# Fitting a minibinder to an Rrf2 family regulator

An arginine stood out on the target's surface, with three acidic side chains of the binder gathered around it. It belonged to an Rrf2 family transcriptional regulator from an unclassified Gemella, and the binder was a 65-residue miniprotein with three helices. All structures and changes in binding described here were computed, not measured.

Target sequence: MQFSSKLTITLHILLTIYKFQNVDKVTSTYIAESLTTNPVIIRNILGKLKKSGIISVEAGVGGAKIIKNIEDISLLDIFLAIEDDNKKLFLSHDNVNTDCPVGANVKDVINPIFNEIQIDFENSLRKIKFSSLCYDLDKRIK

Starting binder: QSFFELMTEGASPREKRIYREFHRKLNELEAEHDRKGGDEDPELQREMVRRYEEIREEMERELAQ

Predicted starting complex, target first:
Amino acid sequence: MQFSSKLTITLHILLTIYKFQNVDKVTSTYIAESLTTNPVIIRNILGKLKKSGIISVEAGVGGAKIIKNIEDISLLDIFLAIEDDNKKLFLSHDNVNTDCPVGANVKDVINPIFNEIQIDFENSLRKIKFSSLCYDLDKRIK
Amino acid sequence: QSFFELMTEGASPREKRIYREFHRKLNELEAEHDRKGGDEDPELQREMVRRYEEIREEMERELAQ
């Protein structure tokens, strides 16, 4: 499963909420005007962010607000909130012939390398605070 | 400064009216979808996408006049 565009879209959603939550009701159609995607996709992501405790969404009136301190939100927190079943970059293949020396050993050769890459990926995301993206956005908007 | 204000900077009074009506229609669509429990119903989800596109297209047609 491809994860990269979903994270990018989620960061766009969160930055839109961050920027406008105190002056507008930030709803799925509101965000769709910035992101140029359909509001149902946005509502799905908002639901995951709400379930994780990063945002609130008020039923009936609509509107999302960031409720967790932005200094306490890592990109890893955001990634894990939206990637329920697809947290691994690499999936193991199962179709091997164990009568072949390569087939019998390939997973033991590959898996430790991919596990190390996975750990490095997660640590890289953990080091980045969402607040740094917010402050960069603030600098770029006049 | 709101998204509406940013999007309408430099717009004529007519264009601003069109954008305000567009925003009003989107808010009604959101409220109606929520009242109907739309996130639990695939048909209502498809209808929300359809209605969003219709409202957008109407706004674009009015701006093009």

That arginine, target R43, formed salt bridges with binder E30, D34 and D39. Binder E30 also hydrogen-bonded to target T27, S28 and T29. Binder helix 1 lay against target F20 and Y30, while helix 3 covered target P39 and V40 and reached E33. Each mutant was compared with the parent sequence, meaning the best design up to that point.

## Around the arginine and along the neighbouring helix

D39E+Q45K+V49M was far inferior by the score. In the parent, loop residue D39 paired with target R43, while Q45 and V49 in helix 3 rested on target V40. All three swaps lengthened side chains and may have crowded this patch, but the mutant could not be placed reliably on the target, so the cause stayed unclear.

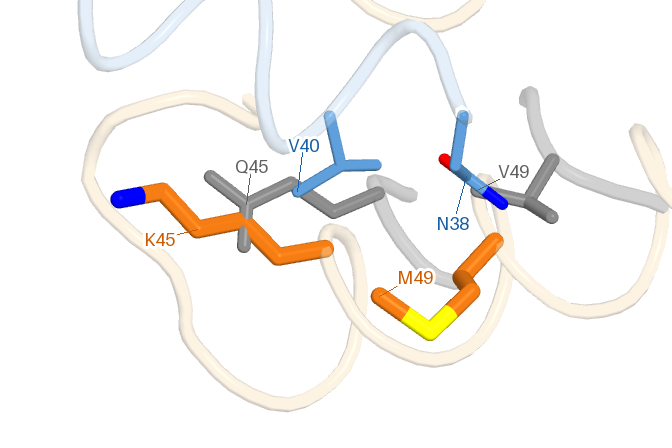
Binder swaps V49M and Q45K near target N38 and V40, with old side chains in gray, new ones in orange and target residues in blue. The close-ups each come from a single predicted structure, whose polar contacts are dashed; the description keeps to bonds found in a majority of the models.

E30D+D41N+M48F left the modelled interaction about as strong as before. In helix 2, the shorter D30 kept the salt bridge to target R43 and most of the hydrogen bonding. Binder F48 exchanged contact with target V40 for T29, and loop position 41 had no lasting contact either way. The parent sequence stayed.

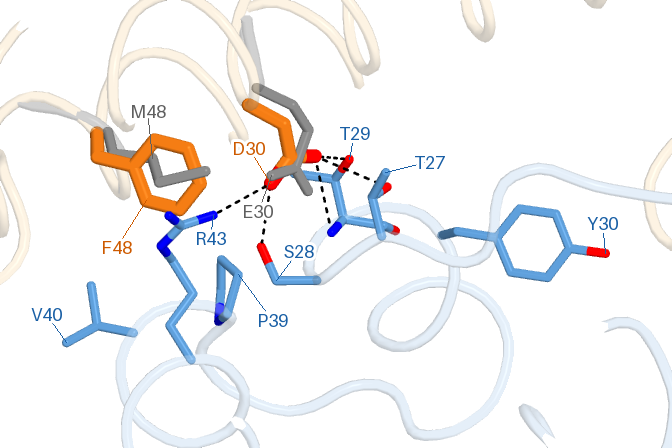
Binder swaps E30D and M48F among target T27, S28, T29, P39, V40 and R43.

F3M+D34W+Y52L was predicted to diminish binding sharply, and gave no trustworthy bound structure. The swaps removed the helix 1 ring lying on target F20 and Y30, an acid paired with target R43, and the helix 3 hydroxyl bonded to target E33. Those polar losses were plausible causes, though neither was tested alone.

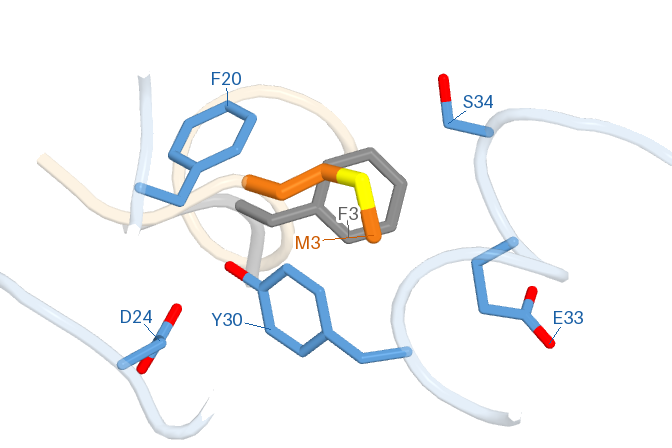
Binder swap F3M beside target F20, D24, Y30 and E33.

H23F scored level with the parent sequence and was set aside. This helix 2 position sat at the margin of the interface: histidine grazed target Y30, and phenylalanine only brushed target E33.

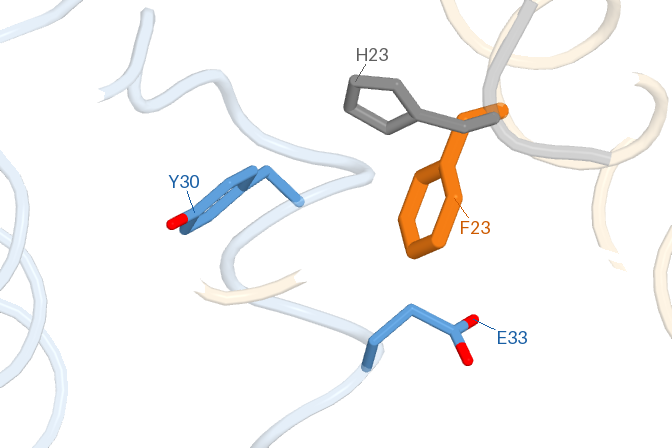
Binder swap H23F with target Y30 and E33.

E30D+E40G made no appreciable difference to predicted binding and was not kept. Binder D30 held on to target T27, S28, T29 and R43 but lost the bond to the S28 backbone. Binder L26 gained a backbone hydrogen bond with target T29 and contact with E33, while loop position 40 remained uninvolved.

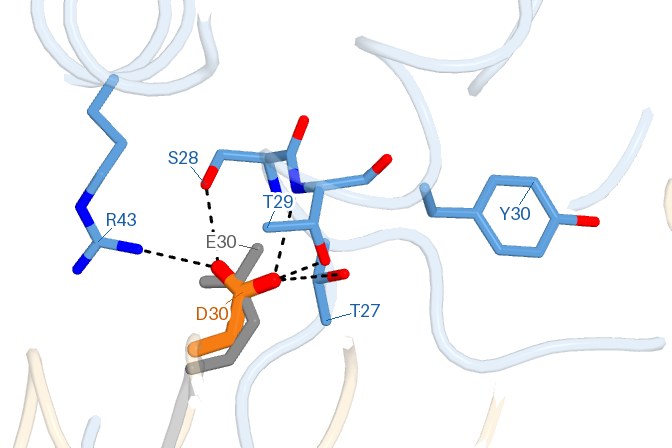
Binder swap E30D facing target T27, S28, T29 and R43.

## Helix 1 and the aromatic patch

With F3M+M7R, the modelled interaction got stronger, and this mutant became the parent sequence. Binder M3 still lay against target F20 and Y30, and added a backbone hydrogen bond with Y30. Where M7 had made no persistent contact, R7 formed a salt bridge with target E33. A new charge pair was an attractive explanation, but either swap could have contributed.

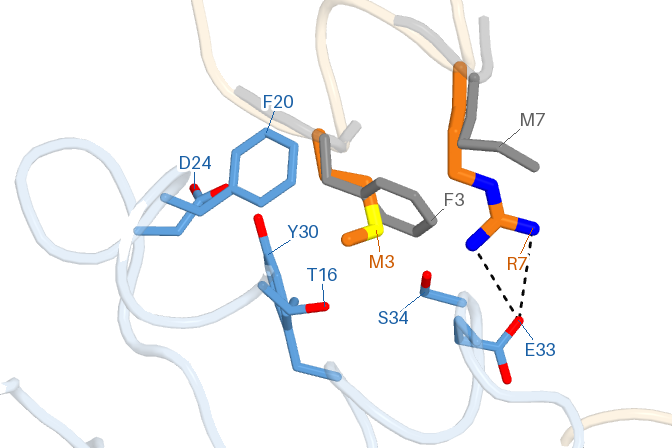
Binder swaps F3M and M7R against target F20, D24, Y30 and E33.

M3L+L26I+D34F proved greatly inferior by the score, and no dependable complex emerged. Phenylalanine could replace neither binder D34's salt bridge to target R43 nor its hydrogen bond to the G60 backbone. The other swaps changed the shapes resting on target F20 and Y30 (position 3) and T29 (position 26), so the blame could not be assigned.

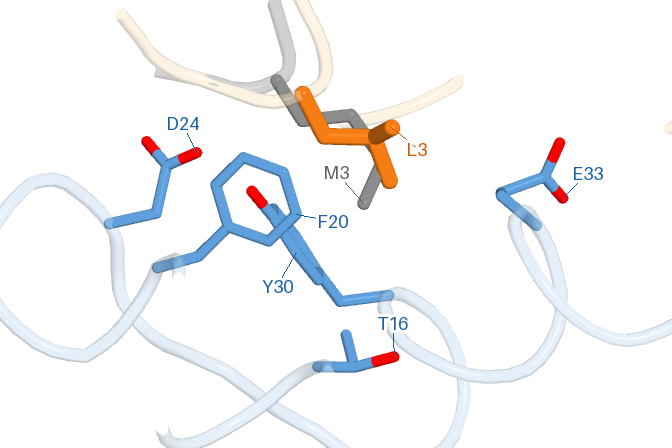
Binder swap M3L near target F20, D24 and Y30.

Q1M left predicted binding essentially unchanged and was dropped. At the binder's N-terminal tip, both glutamine and methionine merely skimmed target F20 and V23, so the greasier side chain probably had little to bury itself against.

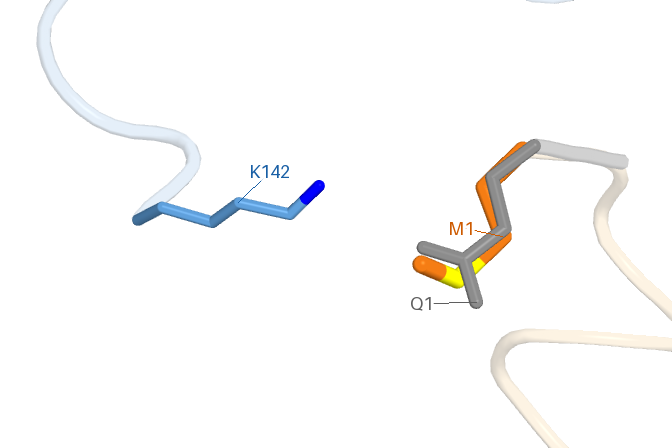
Binder swap Q1M with target K142.

## Helix 2 and the target's loops

E30D alone was predicted to boost binding and was carried forward. Aspartate kept the hydrogen bonds to target T27, S28 and T29 and the salt bridge to R43, though not the bond to the S28 backbone. Binder S2 and H23 gained contact with target D24 and Y30, respectively, and binder L26 gained a backbone hydrogen bond with T29, while binder M3 lost its own with D24.

A shorter acid may have drawn helix 2 closer. The same swap had brought no gain in two earlier mutants, however, so its benefit apparently depended on the altered helix 1 or on the absence of its earlier companions.

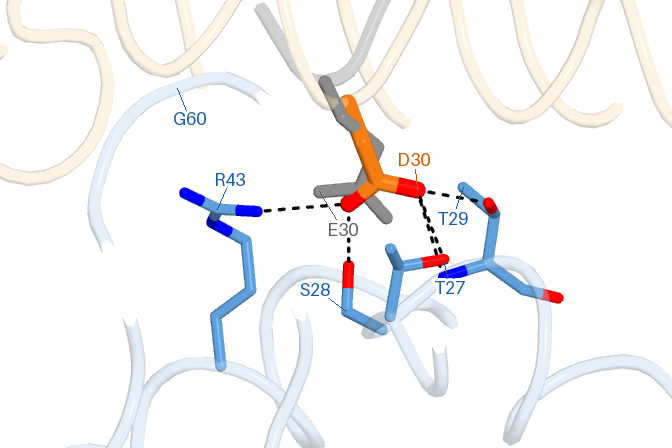
Binder swap E30D with target T27, S28, T29, R43 and G60.

N27Y neither strengthened nor weakened the modelled interaction noticeably, and the parent sequence stood. Asparagine had hardly reached target T27, whereas tyrosine spread over target K25, T27 and Y30 and hydrogen-bonded to the K25 backbone. Binder M3 regained its bond with target D24, but binder S2 and H23 lost their recent contacts, perhaps offsetting the gains.

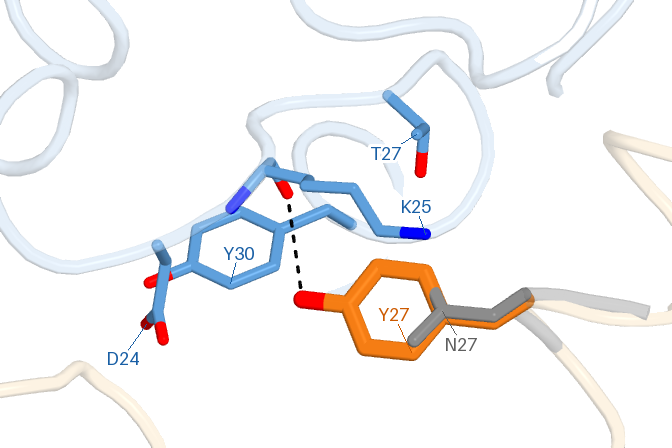
Binder swap N27Y beside target D24, K25, T27 and Y30.

H23F+N27Y+A31V was superior by the score, and all three swaps entered the parent sequence. Here binder Y27 lay against target K25, T27 and V61, and its hydrogen bond went to the V61 backbone. Binder F23 gave up histidine's contact with target Y30, V31 lightly touched target G60 and V61, and binder D30 gained a bond to the target S28 backbone. Since neither H23F nor N27Y had helped alone, the neighbours may have steered the tyrosine into a better position, although A31V could have mattered in its own right.

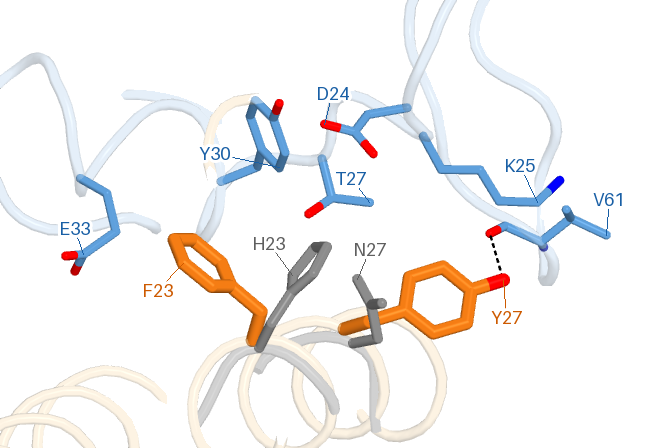
Binder swaps N27Y and H23F among target K25, T27, Y30, E33 and V61.

## The target's glutamate and helix 3

Under R7M+Y27F, the modelled interaction got weaker. Binder M7 could not maintain the salt bridge to target E33. Binder F27 still covered target K25, T27 and V61, but without a hydroxyl it lost the bond to the V61 backbone. Because the ring's packing survived, one or both of these polar links probably mattered.

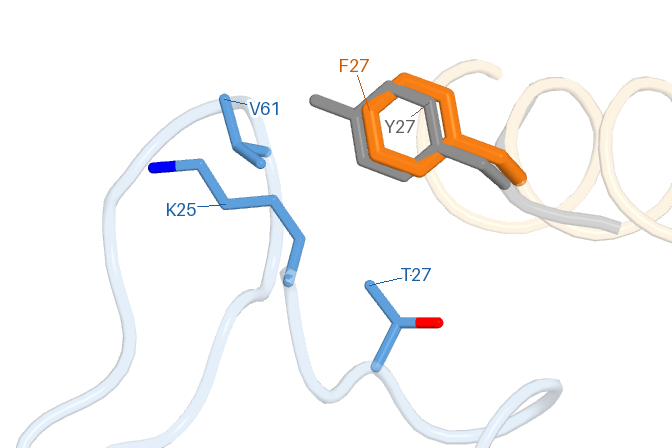
Binder swap Y27F against target K25, T27 and V61.

R7E+Y52M was predicted to diminish binding severely. Binder E7 put a negative charge beside target E33, turning an attraction into a likely repulsion. Binder M52 retained the packing against target T29, A32 and P39, but lost tyrosine's hydrogen bonds to E33 and the A32 backbone. The disturbance extended to binder D30, which lost hydrogen bonds to target T27 and T29.

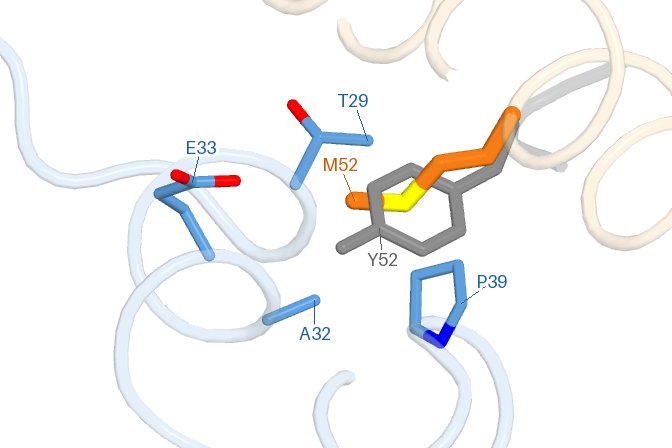
Binder swap Y52M with target T29, A32, E33 and P39.

E57A was on a par with the parent sequence by the score and was not adopted. Neither side chain at this helix 3 position engaged the target consistently.

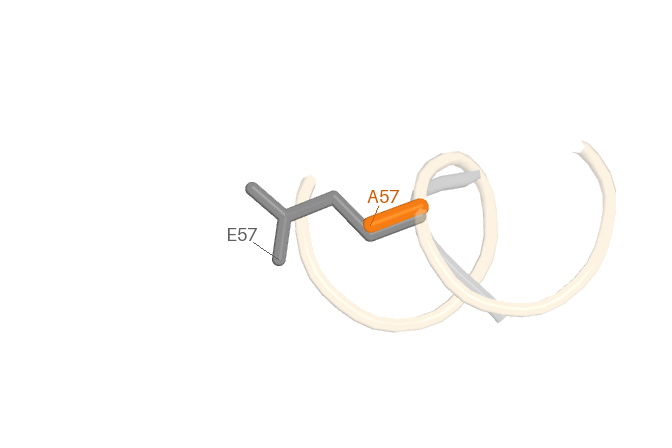
Binder swap E57A, with no target residue near enough to draw.

M48F had no clear effect on predicted binding, so methionine stayed. The ring kept contact with target P39 and R43 and reached T29 in place of V40, while binder V49 lost touch with target N38. This patch seemed to accept either hydrophobic shape.

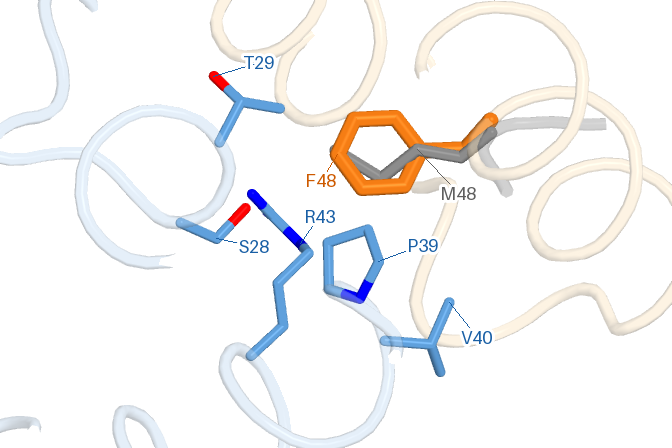
Binder swap M48F near target T29, P39, V40 and R43.

## Along the face of helix 2

S2L+F22W+Y27W made the modelled interaction much weaker. Binder L2 gained contacts with target F20, V23 and D24, and W22 rested on target E33 as phenylalanine had. Binder W27, however, lost tyrosine's hold on target K25 and V61, and binder M3 and D30 each lost a hydrogen bond involving backbone atoms. Tryptophan may have been too bulky at position 27, though it was not tested separately.

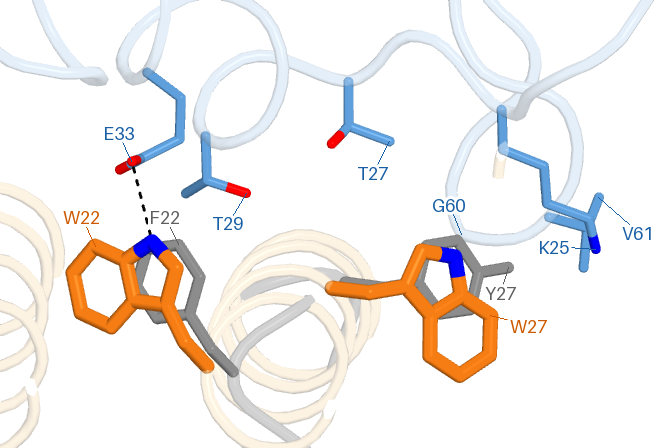
Binder swaps Y27W and F22W with target K25, T27, T29, E33 and V61.

L29F+D30S+D39S came out far inferior by the score, with no reliable binding arrangement. The serines removed two of the acids around target R43, and S30 was probably too short to reproduce aspartate's hydrogen-bond network. The swap at binder L29, previously only glancing off target T29, added bulk of unknown effect.

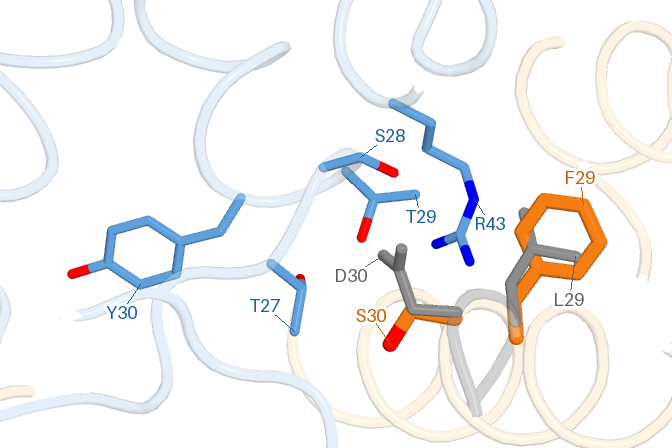
Binder swaps D30S and L29F, laid onto the earlier design's pose, near target T27, S28, T29 and R43.

H33F+M48F left the modelled interaction much the same and was not retained. Binder F33 leaned on target R43 as histidine had. Binder F48 touched target T29, P39, V40 and R43, but neighbouring V49 lost target N38 and V40, suggesting that packing had simply been redistributed.

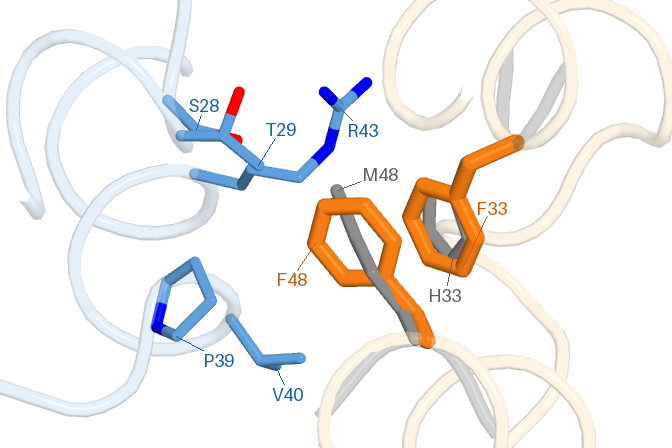
Binder swaps M48F and H33F around target T29, P39, V40 and R43.

## The whole interface

The best design carried F3M+M7R+H23F+N27Y+E30D+A31V. It was far superior to the starting binder by the score, and its interface was predicted with confidence.

Final binder: QSMFELRTEGASPREKRIYREFFRKLYELDVEHDRKGGDEDPELQREMVRRYEEIREEMERELAQ

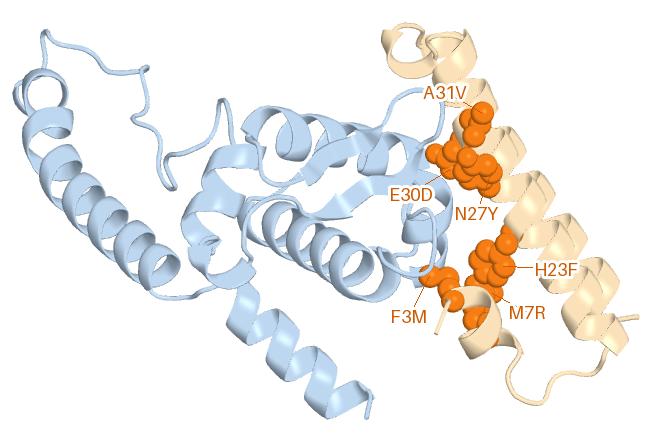
The final complex, with the target in pale blue, the binder in pale orange and side chains that differ from the start as orange spheres.

The predictions favored a binder that surrounded target R43 with acids at positions 30, 34 and 39. Position 30 also tied into target T27, S28 and T29, with aspartate preferred over glutamate in the one direct comparison. Target E33 was best served by a positive charge at binder position 7 and a tyrosine at 52. Another tyrosine, at binder position 27 and accompanied by F23 and V31, supplied both packing and a hydrogen bond at target V61.

Hydrophobic side chains completed the favored interface: binder M3 and L6 on the target's aromatic patch, L26 on target T29, and methionine or phenylalanine at position 48 over target P39. Swaps at peripheral binder positions 1 and 57 offered nothing. The warnings all came from combined swaps and so remained inferences, but the predictions argued against stripping acids from around target R43, placing an acid beside target E33, or replacing binder Y27 or Y52 with side chains unable to keep their hydrogen bonds.